# Nanobody substitutions at the surface of a Streptomyces winged helix-turn-helix domain

The target was a winged helix-turn-helix domain-containing protein from Streptomyces, possibly a single domain of a larger protein.

Target sequence: MAEDQEWRPDPASRIYVYVQIAEHISDQIRAGSLPVGARLASEPDLAAHYGVGINTLRRAIRELRERGIADTVPAKGTYVIAMPESSTGE

Starting nanobody (VHH) sequence: QVQLQESGGGLVQAGGSLRLSCAASGRTIDDDIVGWFRKAPGKEREFVAAIRLSDGRTYYADSVKGRFAFSRDNAKNTVYLQMNSLKPEDTAVYYCVAIDLNAPYGAPASSNAYWGQGTQVTVSS

The two are predicted to dock like this:
């Protein structure tokens, strides 16, 4: 619980920060703390939570949409619609 | 709130077709996202497809693209999943889910999603 709330992306990693955030959110979906139907926190709140700029956070959300894991509904927010497909850690 | 009843499952030979139904009662679902998931023995439950009913935007898992397609009957408050070119690996219990996009903020996330009881699809080789 506290470790997940304190996690921050590593800008020195060879993995893009937005990919790290998308994977962190995906891990929460796999673990069940963000179940199907969950509405994600607002983009400004998520950006503040991860310590990133709004454009980086939006790129992470777009990554989730491109993977078919989330859907951004105009005026209503971003919702979890699927489980991440990988069960082997890919 | 909303109750979902799946139907249309059954036994079919490889290459065959089935149409699954997800009928809703208790409220209209025409603003919902409706999805299908499946659970096969020995596998984790996996996403199959979803439709945003307000504008018809669809999402399909790669394993079903081109073979599965949504349709709907608003008068019956029902969403259909047409499943063509079925393969033995499509064998599973199929569950529909309705995601309520109008739930109050602050409500538990589990109260946004309503699941059906499932319908068995068996594809023999």
């Amino acid at each position: 619980m506290a470790e997940d709330q304190e996690w921050r992306p590593d800008p020195a990693s060879r993995i893009y920060v937005y990919v790290q955030i998308a994977e962190h959110i995906s891990d929460q979906i796999r673990a069940g703390s963000l179940p199907v139907g969950a509405r994600l926190a607002s983009e400004p709140d998520l950006a503040a939570h991860y310590g990133v700029g709004i454009n980086t956070l939006r790129r992470a959300i777009r990554e989730l949409r491109e993977r078919g894991i989330a859907d951004t509904v105009p005026a209503k927010g971003t919702y979890v619609i699927a489980m991440p497909e990988s069960s082997t850690g890919e | 709130q909303v109750q979902l009843q799946e139907s249309g499952g059954g036994l079919v030979q490889a290459g065959g077709s089935l149409r699954l139904s997800c009928a809703a009662s208790g409220r209209t679902i025409d603003d919902d996202i409706v999805g299908w998931f499946r659970k096969a023995p020995g596998k984790e439950r996996e996403f199959v497809a979803a439709i945003r009913l307000s504008d018809g935007r669809t999402y399909y898992a790669d394993s079903v693209k081109g073979r599965f397609a949504f349709s709907r009957d608003n008068a019956k408050n029902t969403v259909y999943l047409q499943m063509n070119s079925l393969k033995p690996e499509d064998t599973a219990v199929y569950y529909c889910v309705a995601i309520d996009l109008n739930a109050p903020y602050g409500a538990p996330a589990s109260s946004n999603a309503y699941w059906g009881q499932g319908t068995q699809v068996t594809v023999s080789s």

The site comprised the target's Ser33–Arg39 loop and a strand-rich stretch from Gly68 to Ala82, with helical Arg65 nearby. Numbering is sequential along each chain, without an antibody scheme, and all substitutions belong to the binder. Every structure and effect on binding was computed from a predicted interface, and none was measured.

## CDR2 and CDR3 across the site

The first candidate carried Arg57→Lys/Tyr59→His/Ile99→Val/Asn112→Tyr. In CDR2, Arg57 had grazed target Asp71, while Tyr59 hydrogen-bonded to it and lay against target Ile81. In CDR3, Ile99 had contacted target Val36, Gly37 and Ile81, and Asn112 had bonded to the Gly37 backbone. With these substitutions, predicted affinity was far lower. No reliable pose emerged, so no single cause could be identified.

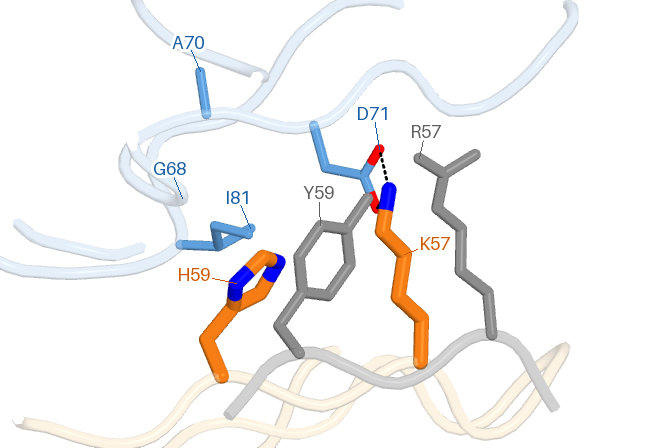
Tyr59→His and Arg57→Lys near target Asp71 and Ile81, with old side chains in gray, new ones in orange and target residues in blue. Throughout, dashed lines are the polar contacts of just the one model drawn; the text counts only contacts that most of the models share.

Ala109→Tyr/Ser110→Ala altered CDR3 where Ala109 had rested on target Pro35 and Ala38, and Ser110 had brushed Pro35. This binder was predicted to engage the target more tightly than the starting design and became the running best. Tyr109 lay on target Leu34, while Ala110 made only light contacts. Binder Ser111 now met target Pro35 and hydrogen-bonded to the Val36 backbone, and binder Asn112 added a backbone-to-backbone bond with target Gly37. Better alignment of the loops may explain the gain, which neither substitution could claim alone.

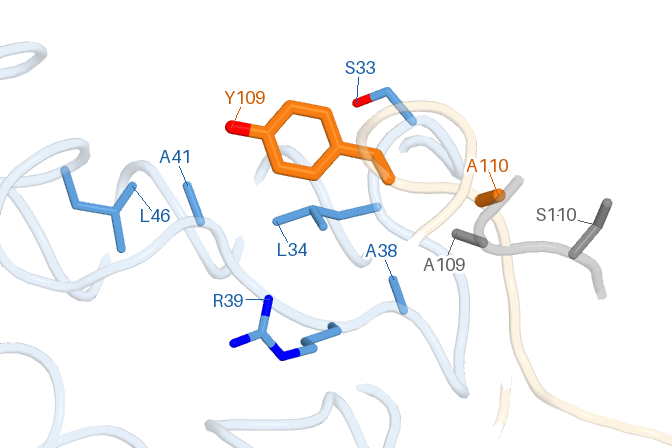
Ala109→Tyr/Ser110→Ala near target Leu34, Ala38 and Arg39, with the earlier binder superposed on the new pose.

## CDR3 at target Pro35–Gly37 and Lys76

Asn112→Phe replaced a residue that bonded to the backbone of target Gly37 through both its side chain and its main chain. As a result, much computed affinity was lost. Only the main-chain bond survived, suggesting that a nonpolar ring could not make up for the amide's hydrogen bond.

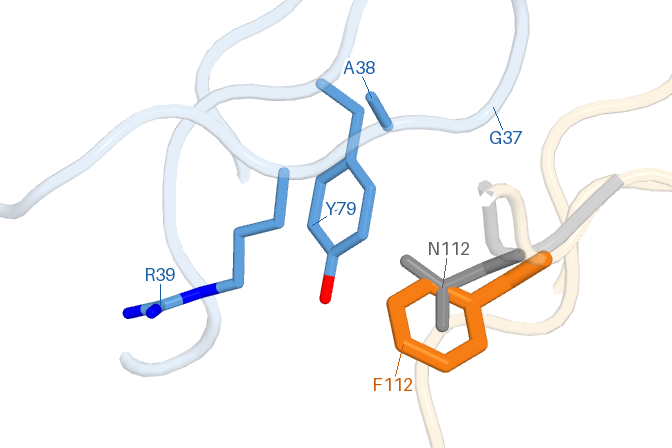
Asn112→Phe beside target Gly37, Ala38, Arg39 and Tyr79.

Asn102→Leu changed the CDR3 residue that hydrogen-bonded to target Lys76. In predicted binding, it made the binder far inferior to the running best. Leucine only skimmed Lys76, and the salt bridge from binder Asp31 to that lysine disappeared. Binder Phe37 and Arg52 also lost contact with target Ala82 and the Thr72 backbone, respectively. Leucine cannot accept a hydrogen bond, which probably left the lysine's charged tip poorly accommodated.

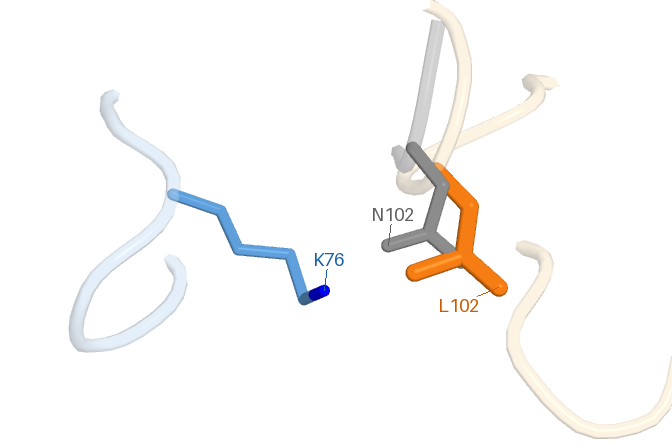
Asn102→Leu beside target Lys76.

Asn112→Tyr, now tested alone, returned to the side chain bonded to target Gly37. The modelled complex appeared less stable than the running best. As with phenylalanine, only the main-chain bond remained, presumably because tyrosine's hydroxyl lies too far out to replace the amide.

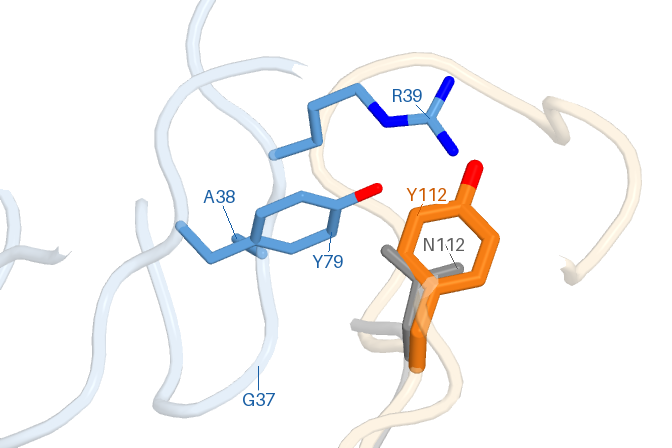
Asn112→Tyr beside target Gly37, Ala38, Arg39 and Tyr79.

In Ile99→Val/Ala113→Thr, the original isoleucine had sat against target Gly37 and Ile81, and the alanine had lightly touched target Val36 and Gly37. The variant was expected to bind far less avidly than the running best, and it could not be placed with confidence. Valine may have underfilled the nonpolar contact, or threonine may have crowded the target loop.

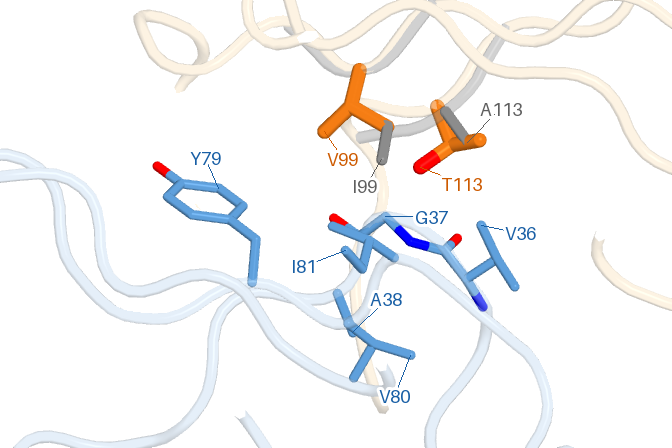
Ile99→Val/Ala113→Thr near target Val36, Gly37 and Ile81, with the variant superposed on the earlier pose.

Ser111→Leu exchanged the serine that lay on target Pro35 and bonded to the Val36 backbone. Once it was in the sequence, predicted affinity was lower. Leucine made no persistent target contact, and binder Asn112 lost its main-chain bond to target Gly37. The serine hydroxyl may therefore have helped hold its neighbour in place.

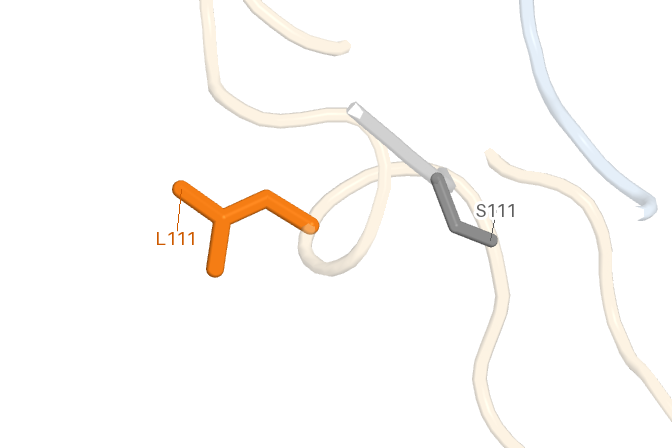
Ser111→Leu, with the earlier binder superposed on the new pose and no target residue near enough to be drawn.

## The target's strands and adjoining loop

Arg52→Val/Ala110→Trp involved both sides of the site. Arg52 of CDR2 had formed a salt bridge with target Asp71, bonded to the Thr72 backbone and contacted Val73, whereas Ala110 had grazed target Gly37–Arg39. The resulting binder was predicted to engage the target much less tightly than the running best. Val52 made only glancing contacts, although binder Arg57 took over the salt bridge. Trp110 settled on target Pro35, which binder Ser111 no longer packed against, and the bridge from binder Asp31 to target Lys76 was lost. Displacement by the bulky indole was one plausible but untested cause.

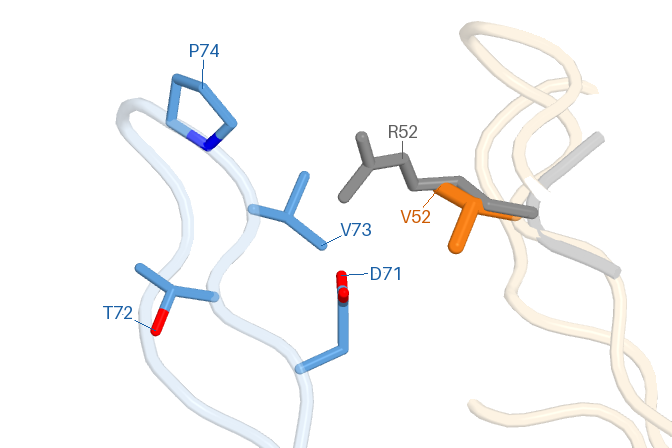
Arg52→Val near target Asp71, Thr72 and Val73.

Leu101→Tyr/Asn112→Ser changed a CDR3 leucine resting on target Val73 and Tyr79, along with the asparagine bonded to target Gly37. Computed affinity fell sharply, and no dependable pose was found. The larger ring may have fitted poorly against the strands, but the pair left individual effects unresolved.

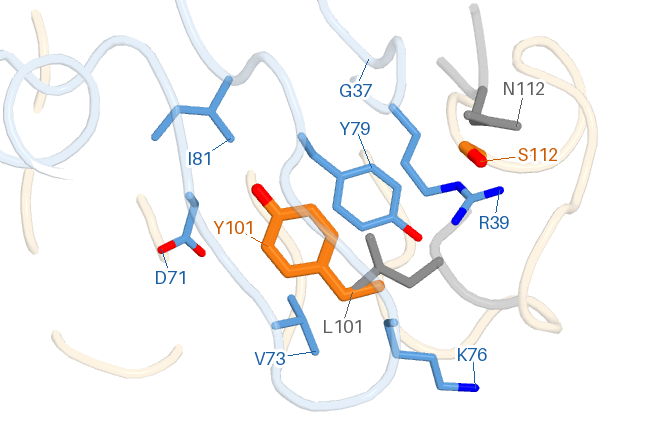
Leu101→Tyr/Asn112→Ser near target Gly37, Val73 and Tyr79.

Asn112→Ser was then tested alone at the same contact with target Gly37. It made the binder inferior to the running best in predicted binding. The main-chain bond persisted, but the side-chain bond was lost, as was the bridge from binder Asp31 to target Lys76. Serine, although polar, was probably too short. The milder decline suggested that Leu101→Tyr had added to the preceding candidate's loss.

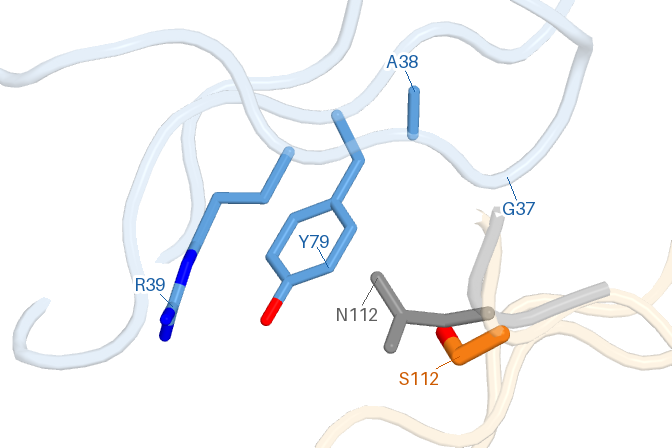
Asn112→Ser beside target Gly37, Ala38, Arg39 and Tyr79.

Ser111→Gly removed the side chain that met target Pro35 and the Val36 backbone. The computed complex appeared less stable than the running best. Like leucine, glycine held no lasting target contact, and binder Asn112 again lost its main-chain bond. New packing by binder Tyr109 on target Ala38 and by Asn112 on Gly37 did not compensate. Since both larger and smaller residues fell short, the missing hydroxyl was the likely common cause.

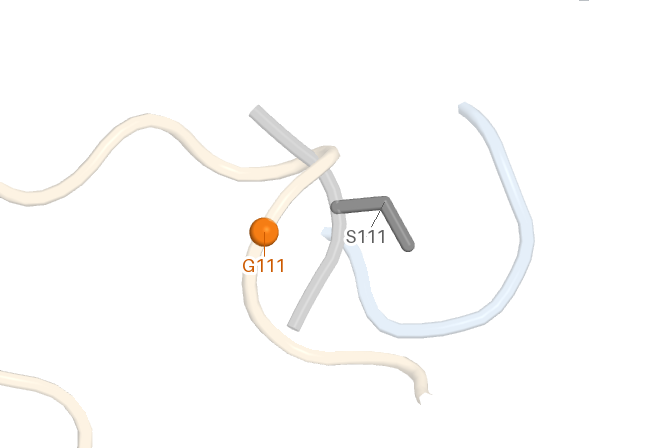
Ser111→Gly, with the earlier binder superposed on the new pose and no target residue within drawing range.

## Around target Asp71, Arg39 and Leu34

Arg57→Ser/Tyr59→Glu/Tyr105→Gly/Tyr109→Asn replaced an arginine that grazed target Asp71 and three tyrosines. Tyr59 had bonded to target Asp71 and contacted Gly68 and Ile81, while Tyr105 and Tyr109 had lain on target Arg39 and Leu34, respectively. The variant was expected to bind far less avidly than the running best and had no convincing pose. Lost aromatic packing and repulsion between binder Glu59 and target Asp71 could both have contributed.

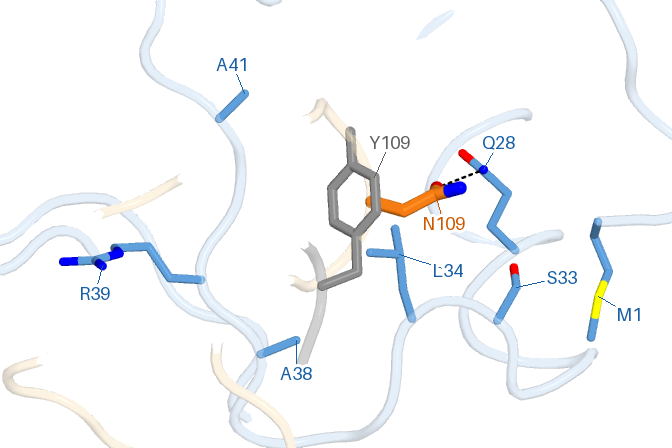
Tyr109→Asn near target Ser33, Leu34, Ala38 and Arg39.

Arg52→Ala/Asp55→Thr/Tyr105→Phe/Gly106→Ser removed the arginine engaging target Asp71, Thr72 and Val73, and the tyrosine on target Arg39. Asp55 and Gly106 had made no consistent contact. With these substitutions, predicted affinity was higher, and the candidate became the running best. Ala52, Thr55 and Phe105 touched the target only lightly, and Ser106 stayed clear. Binder Arg57 took over the salt bridge to target Asp71, binder Ile33 shifted from Asp71 to Val73, and binder Ile99 reached target Tyr79, although the bridge to target Lys76 was lost. This repacking may have helped, but no substitution was isolated. Arg57 had also stepped in alongside Val52, so that exchange alone did not ensure a gain.

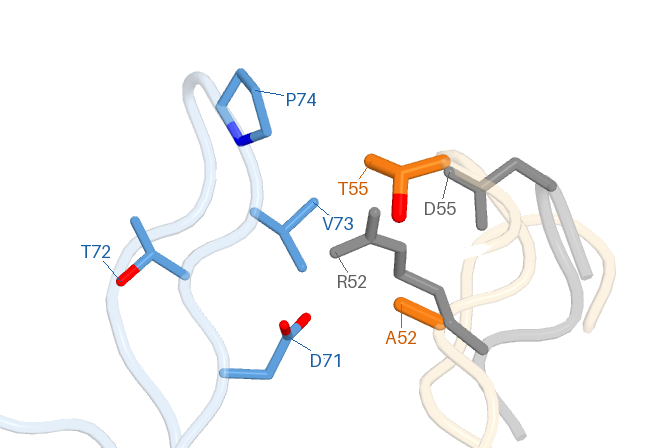
Arg52→Ala and Asp55→Thr near target Asp71, Val73 and Pro74.

Tyr109→Gly removed the ring that had rested on target Leu34. The binder bearing it was predicted to engage the target more tightly than the running best, which it replaced. Glycine merely brushed target Ser33, Leu34 and Pro35, so contacts did not explain the improvement. Its flexibility may have eased the CDR3 conformation.

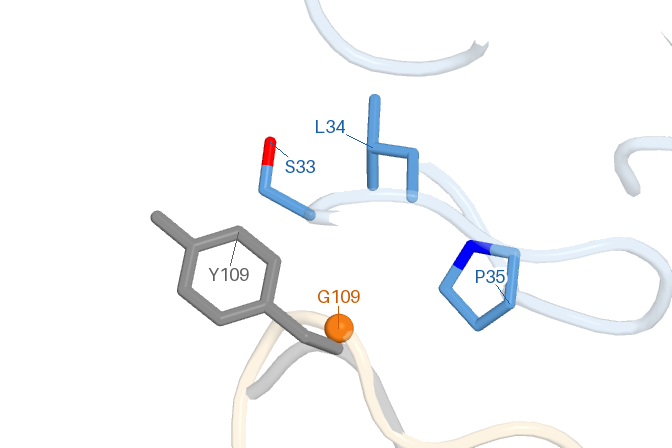
Tyr109→Gly beside target Ser33, Leu34 and Pro35.

## CDR3 and its CDR2 neighbours

Pro108→Thr/Ser111→Thr changed a proline with no regular target contact and the serine at target Pro35 and Val36. A large loss of computed affinity followed. Thr111 kept the serine's contacts and Thr108 made none, leaving no local explanation. Binder Asp62 did approach the like-charged target Glu85, and removing proline may have loosened CDR3.

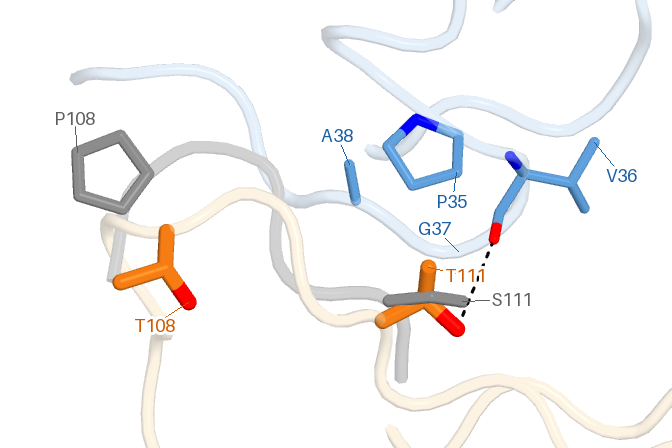
Pro108→Thr/Ser111→Thr near target Pro35, Val36, Gly37 and Ala38.

Arg57→Thr/Ile99→Ser/Asn102→Trp/Ser111→Val replaced the binder's partners for target Asp71 and Thr72, for Gly37, Tyr79 and Ile81, for Lys76, and for Pro35 and Val36, respectively. The candidate was far inferior to the running best in predicted binding, with no trustworthy pose. Changing polar anchors and nonpolar packing together probably left too little to orient it.

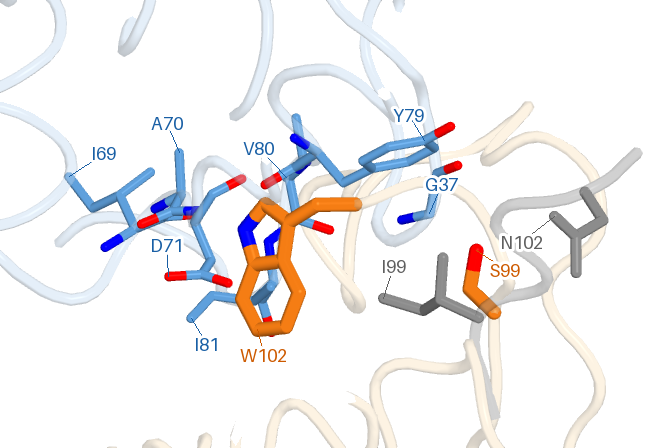
Ile99→Ser and Asn102→Trp, with target Gly37, Tyr79 and Ile81 drawn and the variant superposed on the earlier pose.

In Ala52→Thr/Tyr59→Phe/Leu101→Asp/Ala110→Ser, both alanines had made only light contacts. Tyr59 had bonded to target Asp71, and Leu101 had lain against target Val73, Lys76 and Tyr79. The modelled complex appeared far less stable than the running best, and its pose was uncertain. Possible causes included the missing tyrosine hydroxyl and a charge introduced against a largely nonpolar patch.

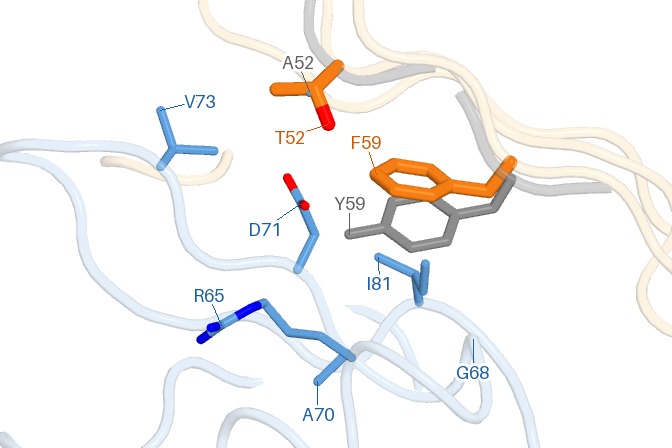
Tyr59→Phe and Ala52→Thr near target Asp71, Val73 and Ile81, with the variant superposed on the earlier pose.

Asp100→Glu/Leu101→Met/Gly109→Glu/Ser111→Trp was confined to CDR3. Asp100 had grazed target Tyr79 beside Leu101's strand contacts, while Gly109 had skimmed target Ser33–Pro35 and Ser111 had bonded to the Val36 backbone. The variant was expected to bind much less avidly than the running best, and no secure placement emerged. Losing the serine hydroxyl was a plausible contributor, given the earlier single substitutions.

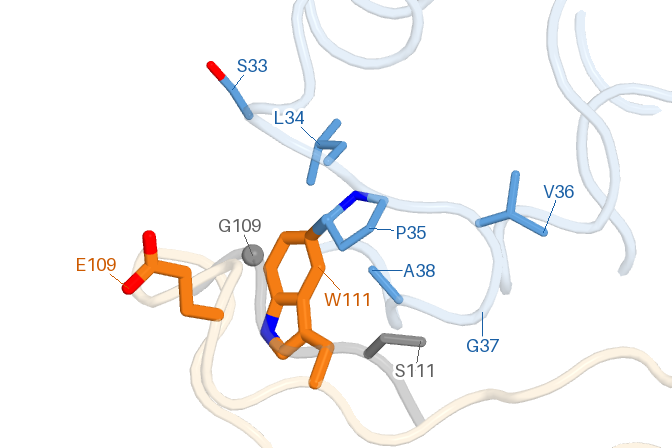
Ser111→Trp and Gly109→Glu along target Ser33–Ala38.

Arg57→Asp/Leu101→Met altered the arginine bound to target Asp71 and the Thr72 backbone, and the leucine on target Val73, Lys76 and Tyr79. Predicted affinity was far lower, without a reliable pose. Charge reversal opposite Asp71 seemed the likelier cause, although methionine was never tested alone.

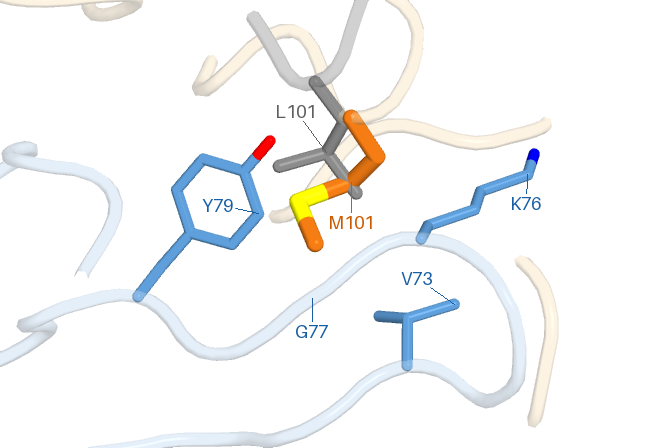
Leu101→Met near target Val73, Lys76 and Tyr79.

## The interface as a whole

The best design was the Tyr109→Gly candidate, which differed from the start by Arg52→Ala/Asp55→Thr/Tyr105→Phe/Gly106→Ser/Ala109→Gly/Ser110→Ala. It was predicted to bind far better than the starting nanobody, with a confidently modelled interface.

Final sequence: QVQLQESGGGLVQAGGSLRLSCAASGRTIDDDIVGWFRKAPGKEREFVAAIALSTGRTYYADSVKGRFAFSRDNAKNTVYLQMNSLKPEDTAVYYCVAIDLNAPFSAPGASNAYWGQGTQVTVSS

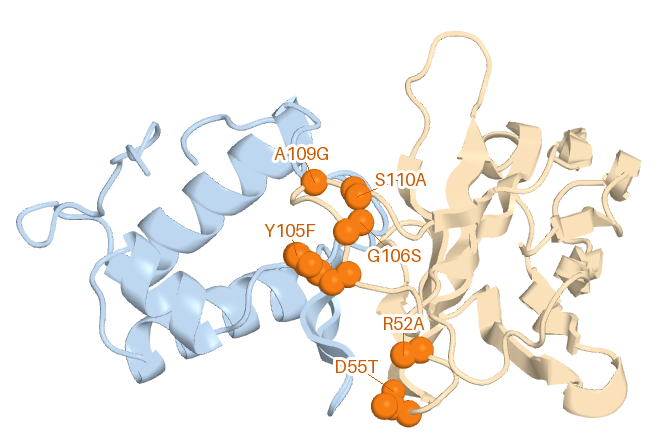
The final complex, with the target in pale blue, the binder in pale orange and side chains differing from the start as orange spheres.

The predictions favored compact polar side chains at three binder positions, each supported by single substitutions: Ser111 at the target's Val36 backbone, Asn112 at its Gly37 backbone and Asn102 at its Lys76. Glycine was preferred to tyrosine at binder position 109.

With less direct support, they favored binder Arg57 and Tyr59 as charged and hydrogen-bonding partners for target Asp71, and aliphatic Ile99 and Leu101 over target Val73, Tyr79 and Ile81. Binder Ile33 extended that packing, while framework Phe37, Trp115 and Phe47 covered target Val36 and Ala82, though none of these was varied. The predictions argued against replacing the three polar anchors and, more tentatively, against acidic residues facing target Asp71, bulk at binder position 110 and removal of binder Pro108.